Designing a minibinder against a jacalin-type lectin domain

The target was a jacalin-type lectin domain-containing protein from Chytriomycetaceae.

Target sequence: MQGLHEAQVLSIVHGPTGSGGSPFDDLSAVPGGRTIEYIHRITGSSGLFWNTHALSLQFFYILDNGSEWTPGPRGDPANLQHAQLFDLTFHPTDDIASATVWNAYSHEIGRIVSGIEFHYTNKTRPGFKGKTVVGTVSPEFAANIVLPGRVVCSKGRAGMVLDGLQFYHLAGNCV

Starting binder: MTLEEVVAANAKMYNKAFKSYEELLEVLEEAKKLDVDGQIKYYRKLYKRKKKEEAERYKDVTKREFFLLMGKLYLAFKKE

Structure prediction before any mutation:
């Protein structure tokens, strides 16, 4: 069994998308002696914070022993106006092939995360390409492009809302 | 967290932004009367006034920091 600590070429997809909040790093927060295998579930809310599209969310990971682990919520849905709940679950045979982080800008608070677009494949369905979006993705918002590769876990910045988001991914051997 | 606990947790910025807890309460009571659009306008006006009239105290208070502080304080105040 190969874990993130030994086989992964760690890269941080496109830098932070905001200056607010406090840093978090799910890779370094994982329980001792364990490794993250993949993102299983993402719950949260999208809505408005100071009239700016924003997110709060919580990642749930499957660890190398098969257990589900979460580092807890990032942002607080109580801060969001008109919050819309989301609860996104990936099948164990899904692979998140890439993710794009979209930002919104507020004259008052600057850049925050407004949406996340995931692209995924499935090991049991050759040729299948899935897409799912949480929050707000639009041409008017600045976007961060996540490099292709198997997305494994996240880091970023959060406080009252999700301020910045990046992903760790497994780089391909020859791509 | 209570309002007082949020004040204590943010004491450094709180002490730059407000001269007293009474001043904070007066601001929050006024904000309570407003919707979010009204609160944005109110806080912009308040921040500009503070930057002008309390320049030394506010020299290290950015607009972003002020709005984030007010968000934390108001959320705690509203829950009470």

Every structure and binding effect described here was computed, and none was measured.

The first variant combined R44F, F67Y, G71L and L75M. In the starting binder, Arg44 formed a salt bridge with the target's Glu108, Phe67 rested on Trp50 and Glu108, Gly71 grazed Trp50 and Met160, and Leu75 met Ala78. Predicted binding was reduced, and the starting design remained the template. The variant had no reliable placement on the target. Losing the salt bridge may have mattered, but the four swaps could not be separated.

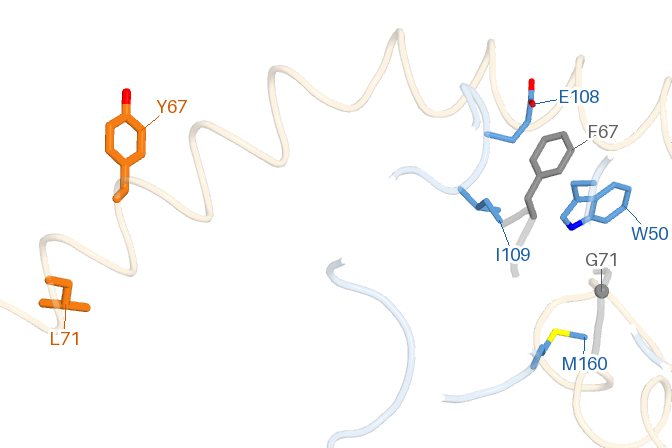
F67Y and G71L overlaid on the earlier pose near Trp50, Glu108, Ile109 and Met160, with old side chains gray, new ones orange and target residues blue. Each close-up shows one of several predicted models, with close polar atoms joined by dashes; the description keeps to bonds found in a majority of the models.

Next came G71H alone, at the helix 5 glycine that only brushed the target's Trp50 and Met160. Predicted affinity increased, and this became the template. His71 nestled against Phe49, Trp50, Asn79 and Met160 and hydrogen-bonded to Asn79. Glycine had probably left a space that suited a flat ring with polar edges.

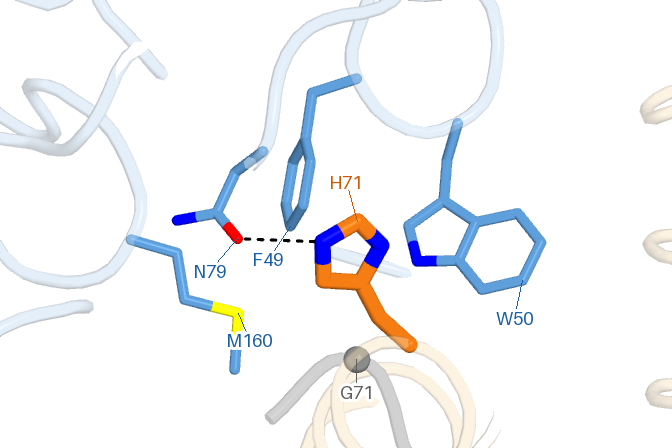
G71H with the target's Phe49, Trp50, Asn79 and Met160.

R64G removed a helix 5 arginine that touched the target's Gly20 and Ile109, hydrogen-bonded to the Ile109 backbone and paired with Asp163. The variant was far less likely to bind, by the model, and was dropped. No dependable pose emerged. Glycine offers neither reach nor charge, and it may also have loosened the helix.

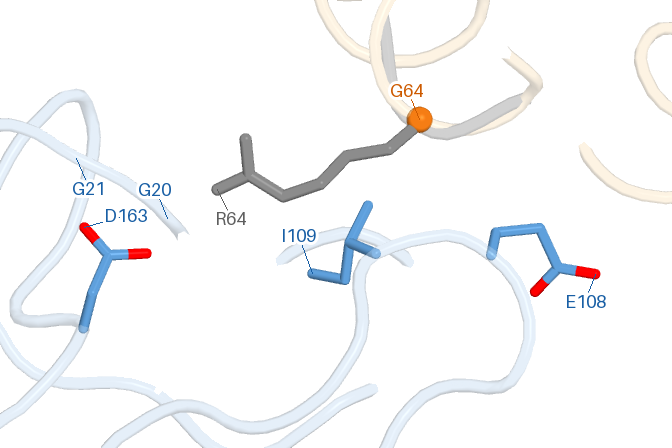
R64G overlaid on the earlier pose near the target's Gly20, Gly21, Glu108, Ile109 and Asp163.

L68Q changed a helix 5 leucine that lay against the target's Phe49 and Met160. The swap was computed to be unfavorable, so the leucine stayed. Gln68 reached only Met160, apparently giving up the Phe49 contact with nothing in return.

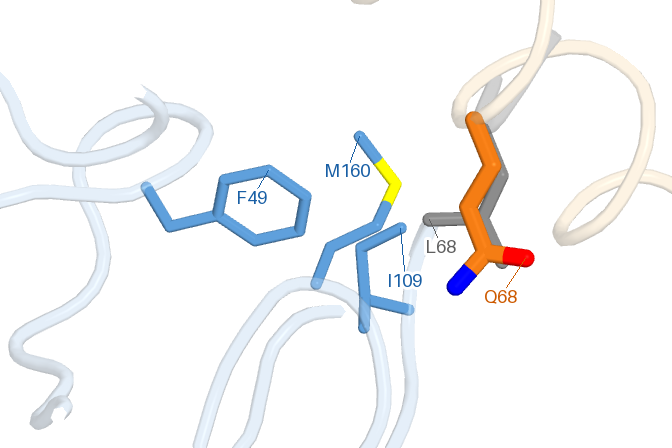
L68Q with the target's Phe49, Ile109 and Met160.

L68E replaced that same leucine, beside Phe49 and Met160, with an acid. This variant was superior by the score and became the template. Like glutamine, Glu68 touched only Met160, so contacts did not explain the difference. The negative charge may have helped, although no salt bridge with the target appeared.

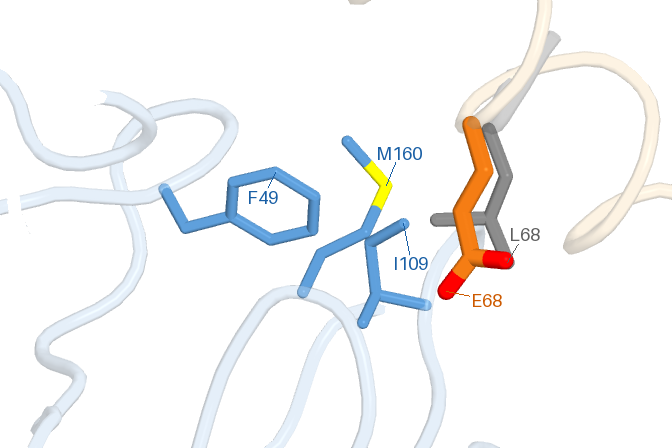
L68E with the target's Phe49, Ile109 and Met160.

E68F then put an aromatic ring in place of the glutamate on the target's Met160. Predicted affinity decreased, and Glu68 was kept. Phe68 covered more of the target, reaching Phe49, Ile109, Met160 and Val161. However, the binder's His71 lost Met160 and moved its hydrogen bond to the Asn79 backbone. The ring may have crowded its neighbor, or the charge may have been missed.

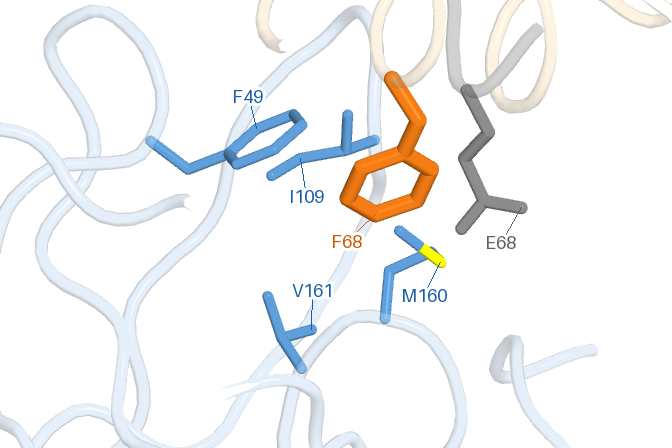
E68F with the target's Phe49, Ile109, Met160 and Val161.

K63R altered a helix 5 lysine that leaned on the target's Glu108. Predicted binding was improved, and the swap was carried forward. Arg63 still touched Glu108, but it also lay against His107 and hydrogen-bonded to it. Elsewhere, the binder's Gln39 picked up Trp50 and Glu68 picked up Phe49, while Val36 lost Asn51. Arginine's broad, flat tip probably engaged this target loop more fully.

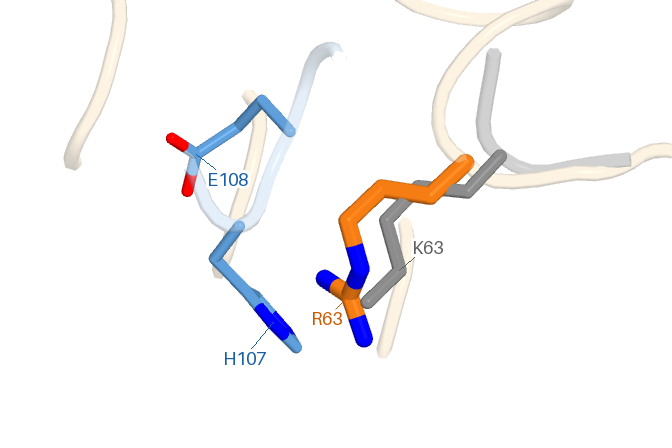
K63R with the target's His107 and Glu108.

Y43F took the hydroxyl off a helix 3 tyrosine that sat against the target's Trp50. The result was inferior by the score and was not adopted. Phe43 still met Trp50, though the binder's Gln39 no longer did. The hydroxyl had made no hydrogen bond to the target, so any role it played was probably indirect.

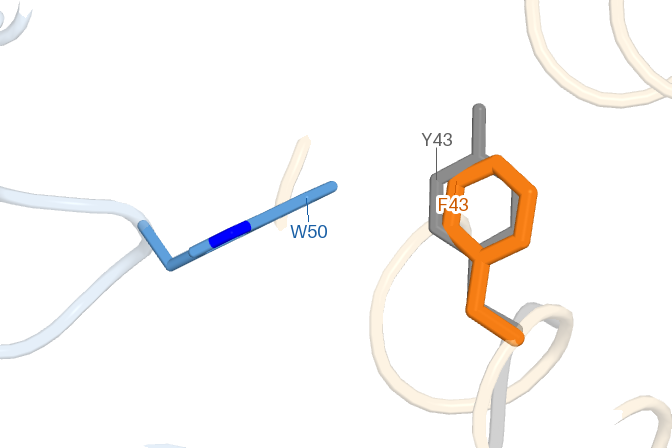
Y43F with the target's Trp50.

The next variant combined Y43W, R44S, R63E and H71Q. Tyr43 had touched the target's Trp50, Arg44 had paired with Glu108, Arg63 had held His107 and Glu108, and His71 had sat among Phe49, Trp50, Asn79 and Met160. Predicted affinity decreased sharply, and the template stood. The model could not place this binder with confidence. Removing two positive charges near Glu108 and adding a negative one was a plausible cause, though no swap was isolated.

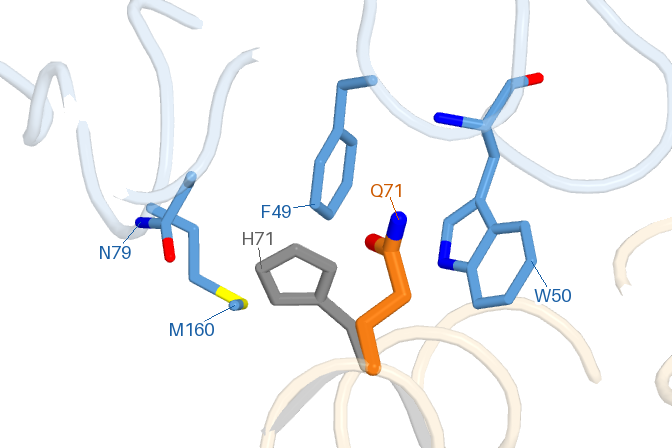
H71Q overlaid on the earlier pose near the target's Phe49, Trp50, Asn79 and Met160.

Q39R, R44I, K72L and L75I also came together. On the target, Gln39 had met Trp50, Arg44 had bridged to Glu108, Lys72 had rested on Met160, and Leu75 had skimmed Ala78. The set was computed to be strongly unfavorable and was discarded. It gave no trustworthy pose. All three variants lacking Arg44 had now fared this way, which suggested that its salt bridge mattered, but each carried other swaps.

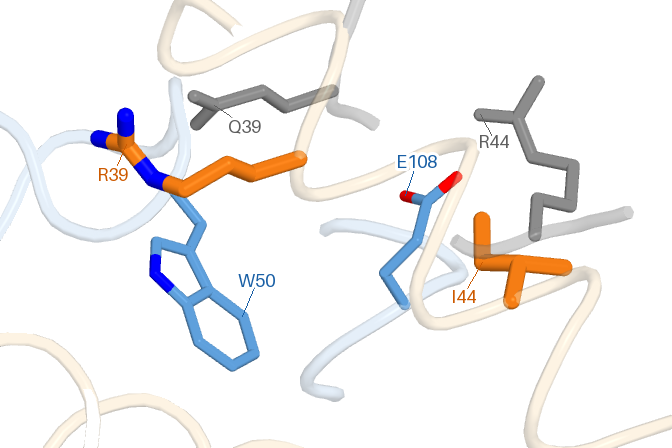
R44I and Q39R with the target's Trp50 and Glu108.

A55P changed a helix 4 alanine that had no lasting contact with the target. Predicted binding was essentially unchanged, and the template kept its alanine. Pro55 stayed clear of the target too. Proline often disrupts helices, but it seemed to be tolerated here.

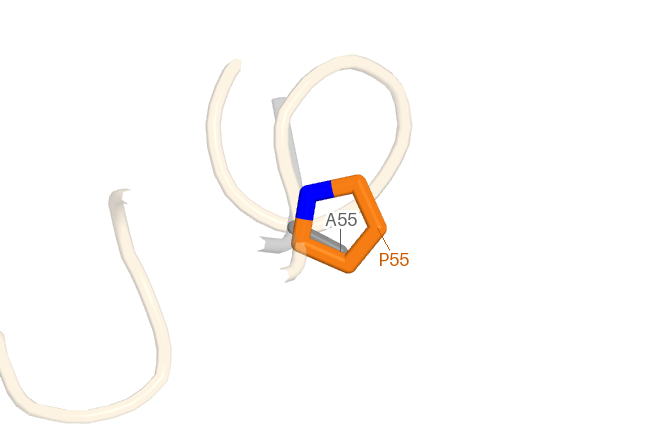
A55P, with no target residue near enough to be drawn.

V36Q lengthened a helix 3 valine that touched the target's Trp50. By the model, this variant was less likely to bind, and the valine stayed. Gln36 kept Trp50 and added a hydrogen bond to Gln81, while the binder's Gln39 lost Trp50. The new bond may not have repaid the cost of ordering a flexible polar side chain.

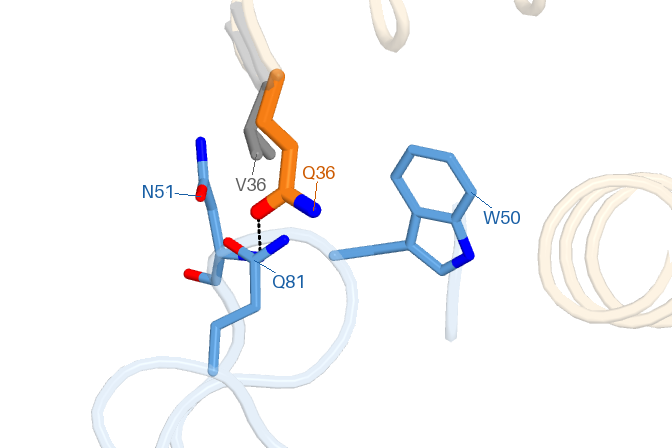
V36Q with the target's Trp50, Asn51 and Gln81.

E68L restored the original leucine, where glutamate now touched the target's Phe49 and Met160. Predicted binding was greatly reduced, so Glu68 remained. Leu68 met the same two residues, but the binder's Gln39 lost Trp50 and Ile40 lost Glu108. Glutamate had now outdone leucine, glutamine and phenylalanine, which pointed to its charge, perhaps acting within the binder's lysine- and arginine-rich helices.

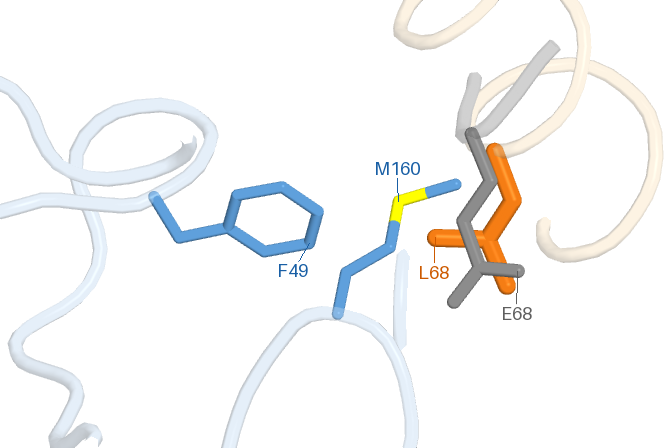
E68L with the target's Phe49 and Met160.

Another variant joined E4K, Y43F, L75Y and F77Y. Glu4 in helix 1 and Phe77 in helix 5 had no regular target contact, Tyr43 lay on the target's Trp50, and Leu75 just reached Ala78. The combination was computed to be favorable and became the template. Tyr75 settled against Gln81, Phe43 kept Trp50, and Lys4 and Tyr77 stayed off the target. The binder's His71 shifted its hydrogen bond to the Asn79 backbone, and Gln39 left Trp50. Tyr75 might have offset Y43F, which had been unfavorable alone, but no single swap could be credited.

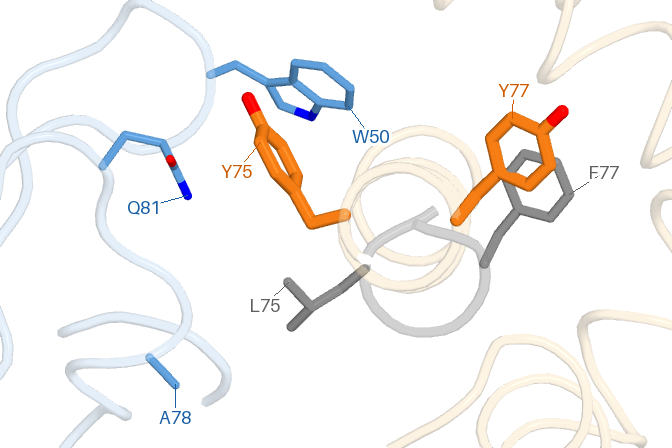
L75Y and F77Y with the target's Trp50, Ala78 and Gln81.

F67L replaced a helix 5 phenylalanine whose ring pressed on the target's Trp50 and Glu108 and whose backbone hydrogen-bonded to Trp50. The variant was far inferior by the score and was set aside. Its position on the target became uncertain. Leucine is hydrophobic too, so the ring's size and flat face were probably what counted.

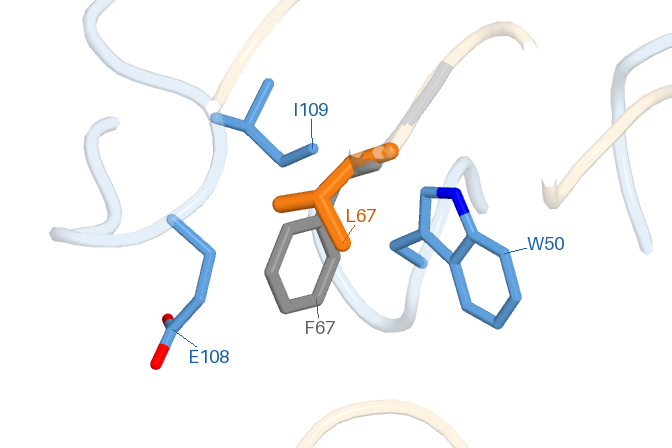
F67L with the target's Trp50, Glu108 and Ile109.

F43L, R63K, R64K and F67D were tried as a group. Both phenylalanines had touched the target's Trp50, Phe67 and Arg63 had met Glu108, Arg63 had bonded to His107, and Arg64 had held Gly20, Ile109 and Asp163. Predicted affinity decreased steeply, and the template was retained. No convincing pose was found. Losing Phe67 might have been enough, as F67L suggested, and an aspartate beside Glu108 could have added repulsion.

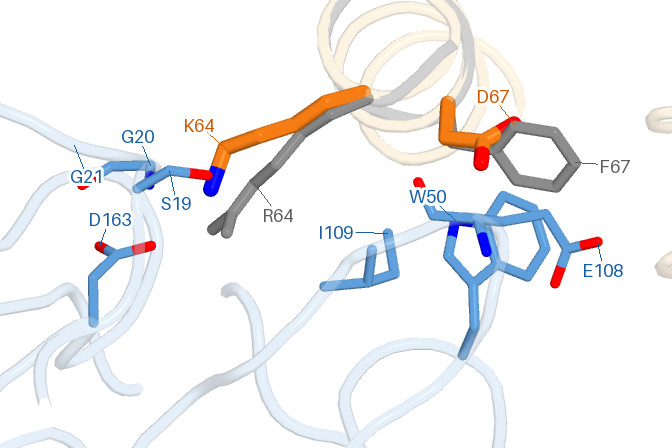
R64K and F67D overlaid on the earlier pose near the target's Ser19, Gly20, Gly21, Trp50, Glu108, Ile109 and Asp163.

K72F exchanged the helix 5 lysine resting on the target's Met160 for a ring. The model made this variant much less likely to bind, and Lys72 stayed. Phe72 touched Asn79 as well as Met160, and the binder's His71 and Tyr74 made new contacts with Trp50. Across the interface, however, Ile40 lost Glu108 and Arg63 no longer lay against His107. The ring may have tipped the binder away from that loop.

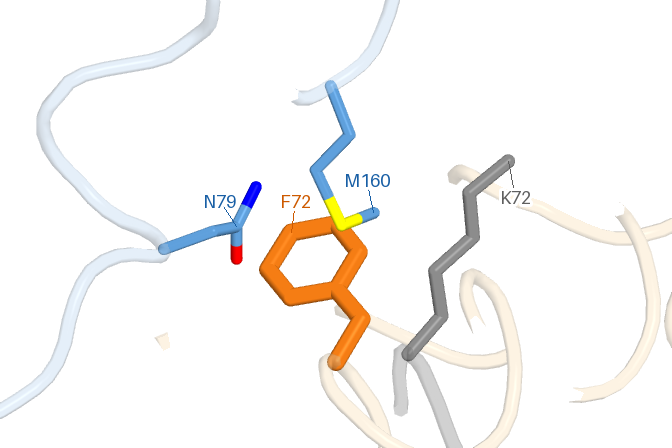
K72F with the target's Asn79 and Met160.

The best design overall carried E4K, Y43F, K63R, L68E, G71H, L75Y and F77Y. It was far superior to the start by the score, and its interface was predicted with confidence.

Final binder: MTLKEVVAANAKMYNKAFKSYEELLEVLEEAKKLDVDGQIKYFRKLYKRKKKEEAERYKDVTRREFFELMHKLYYAYKKE

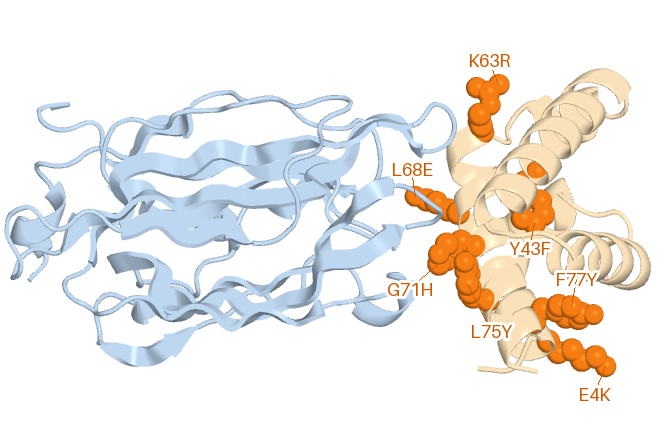
The final complex, with the target pale blue, the binder pale orange and side chains that differ from the start as orange spheres.

So what did this target want? The predictions favored surrounding its Trp50 with the binder's Val36, Ile40, an aromatic residue at 43 and especially Phe67, with histidine at 71 filling the space toward Asn79. They favored arginine at 64 for Asp163 and the Ile109 backbone, arginine at 63 for His107 and, less certainly, arginine at 44 for Glu108. Asp37 bonded to the target's Asn51 but was never varied, and Tyr75 on Gln81 was supported only in combination.

Near the target's Met160, the predictions preferred glutamate at 68 and lysine at 72 to the hydrophobic alternatives tried. They argued against shrinking Phe67, removing Arg64 or putting glutamine at 36. They also cautioned against adding contacts for their own sake, since several swaps that touched more of the target lowered predicted affinity.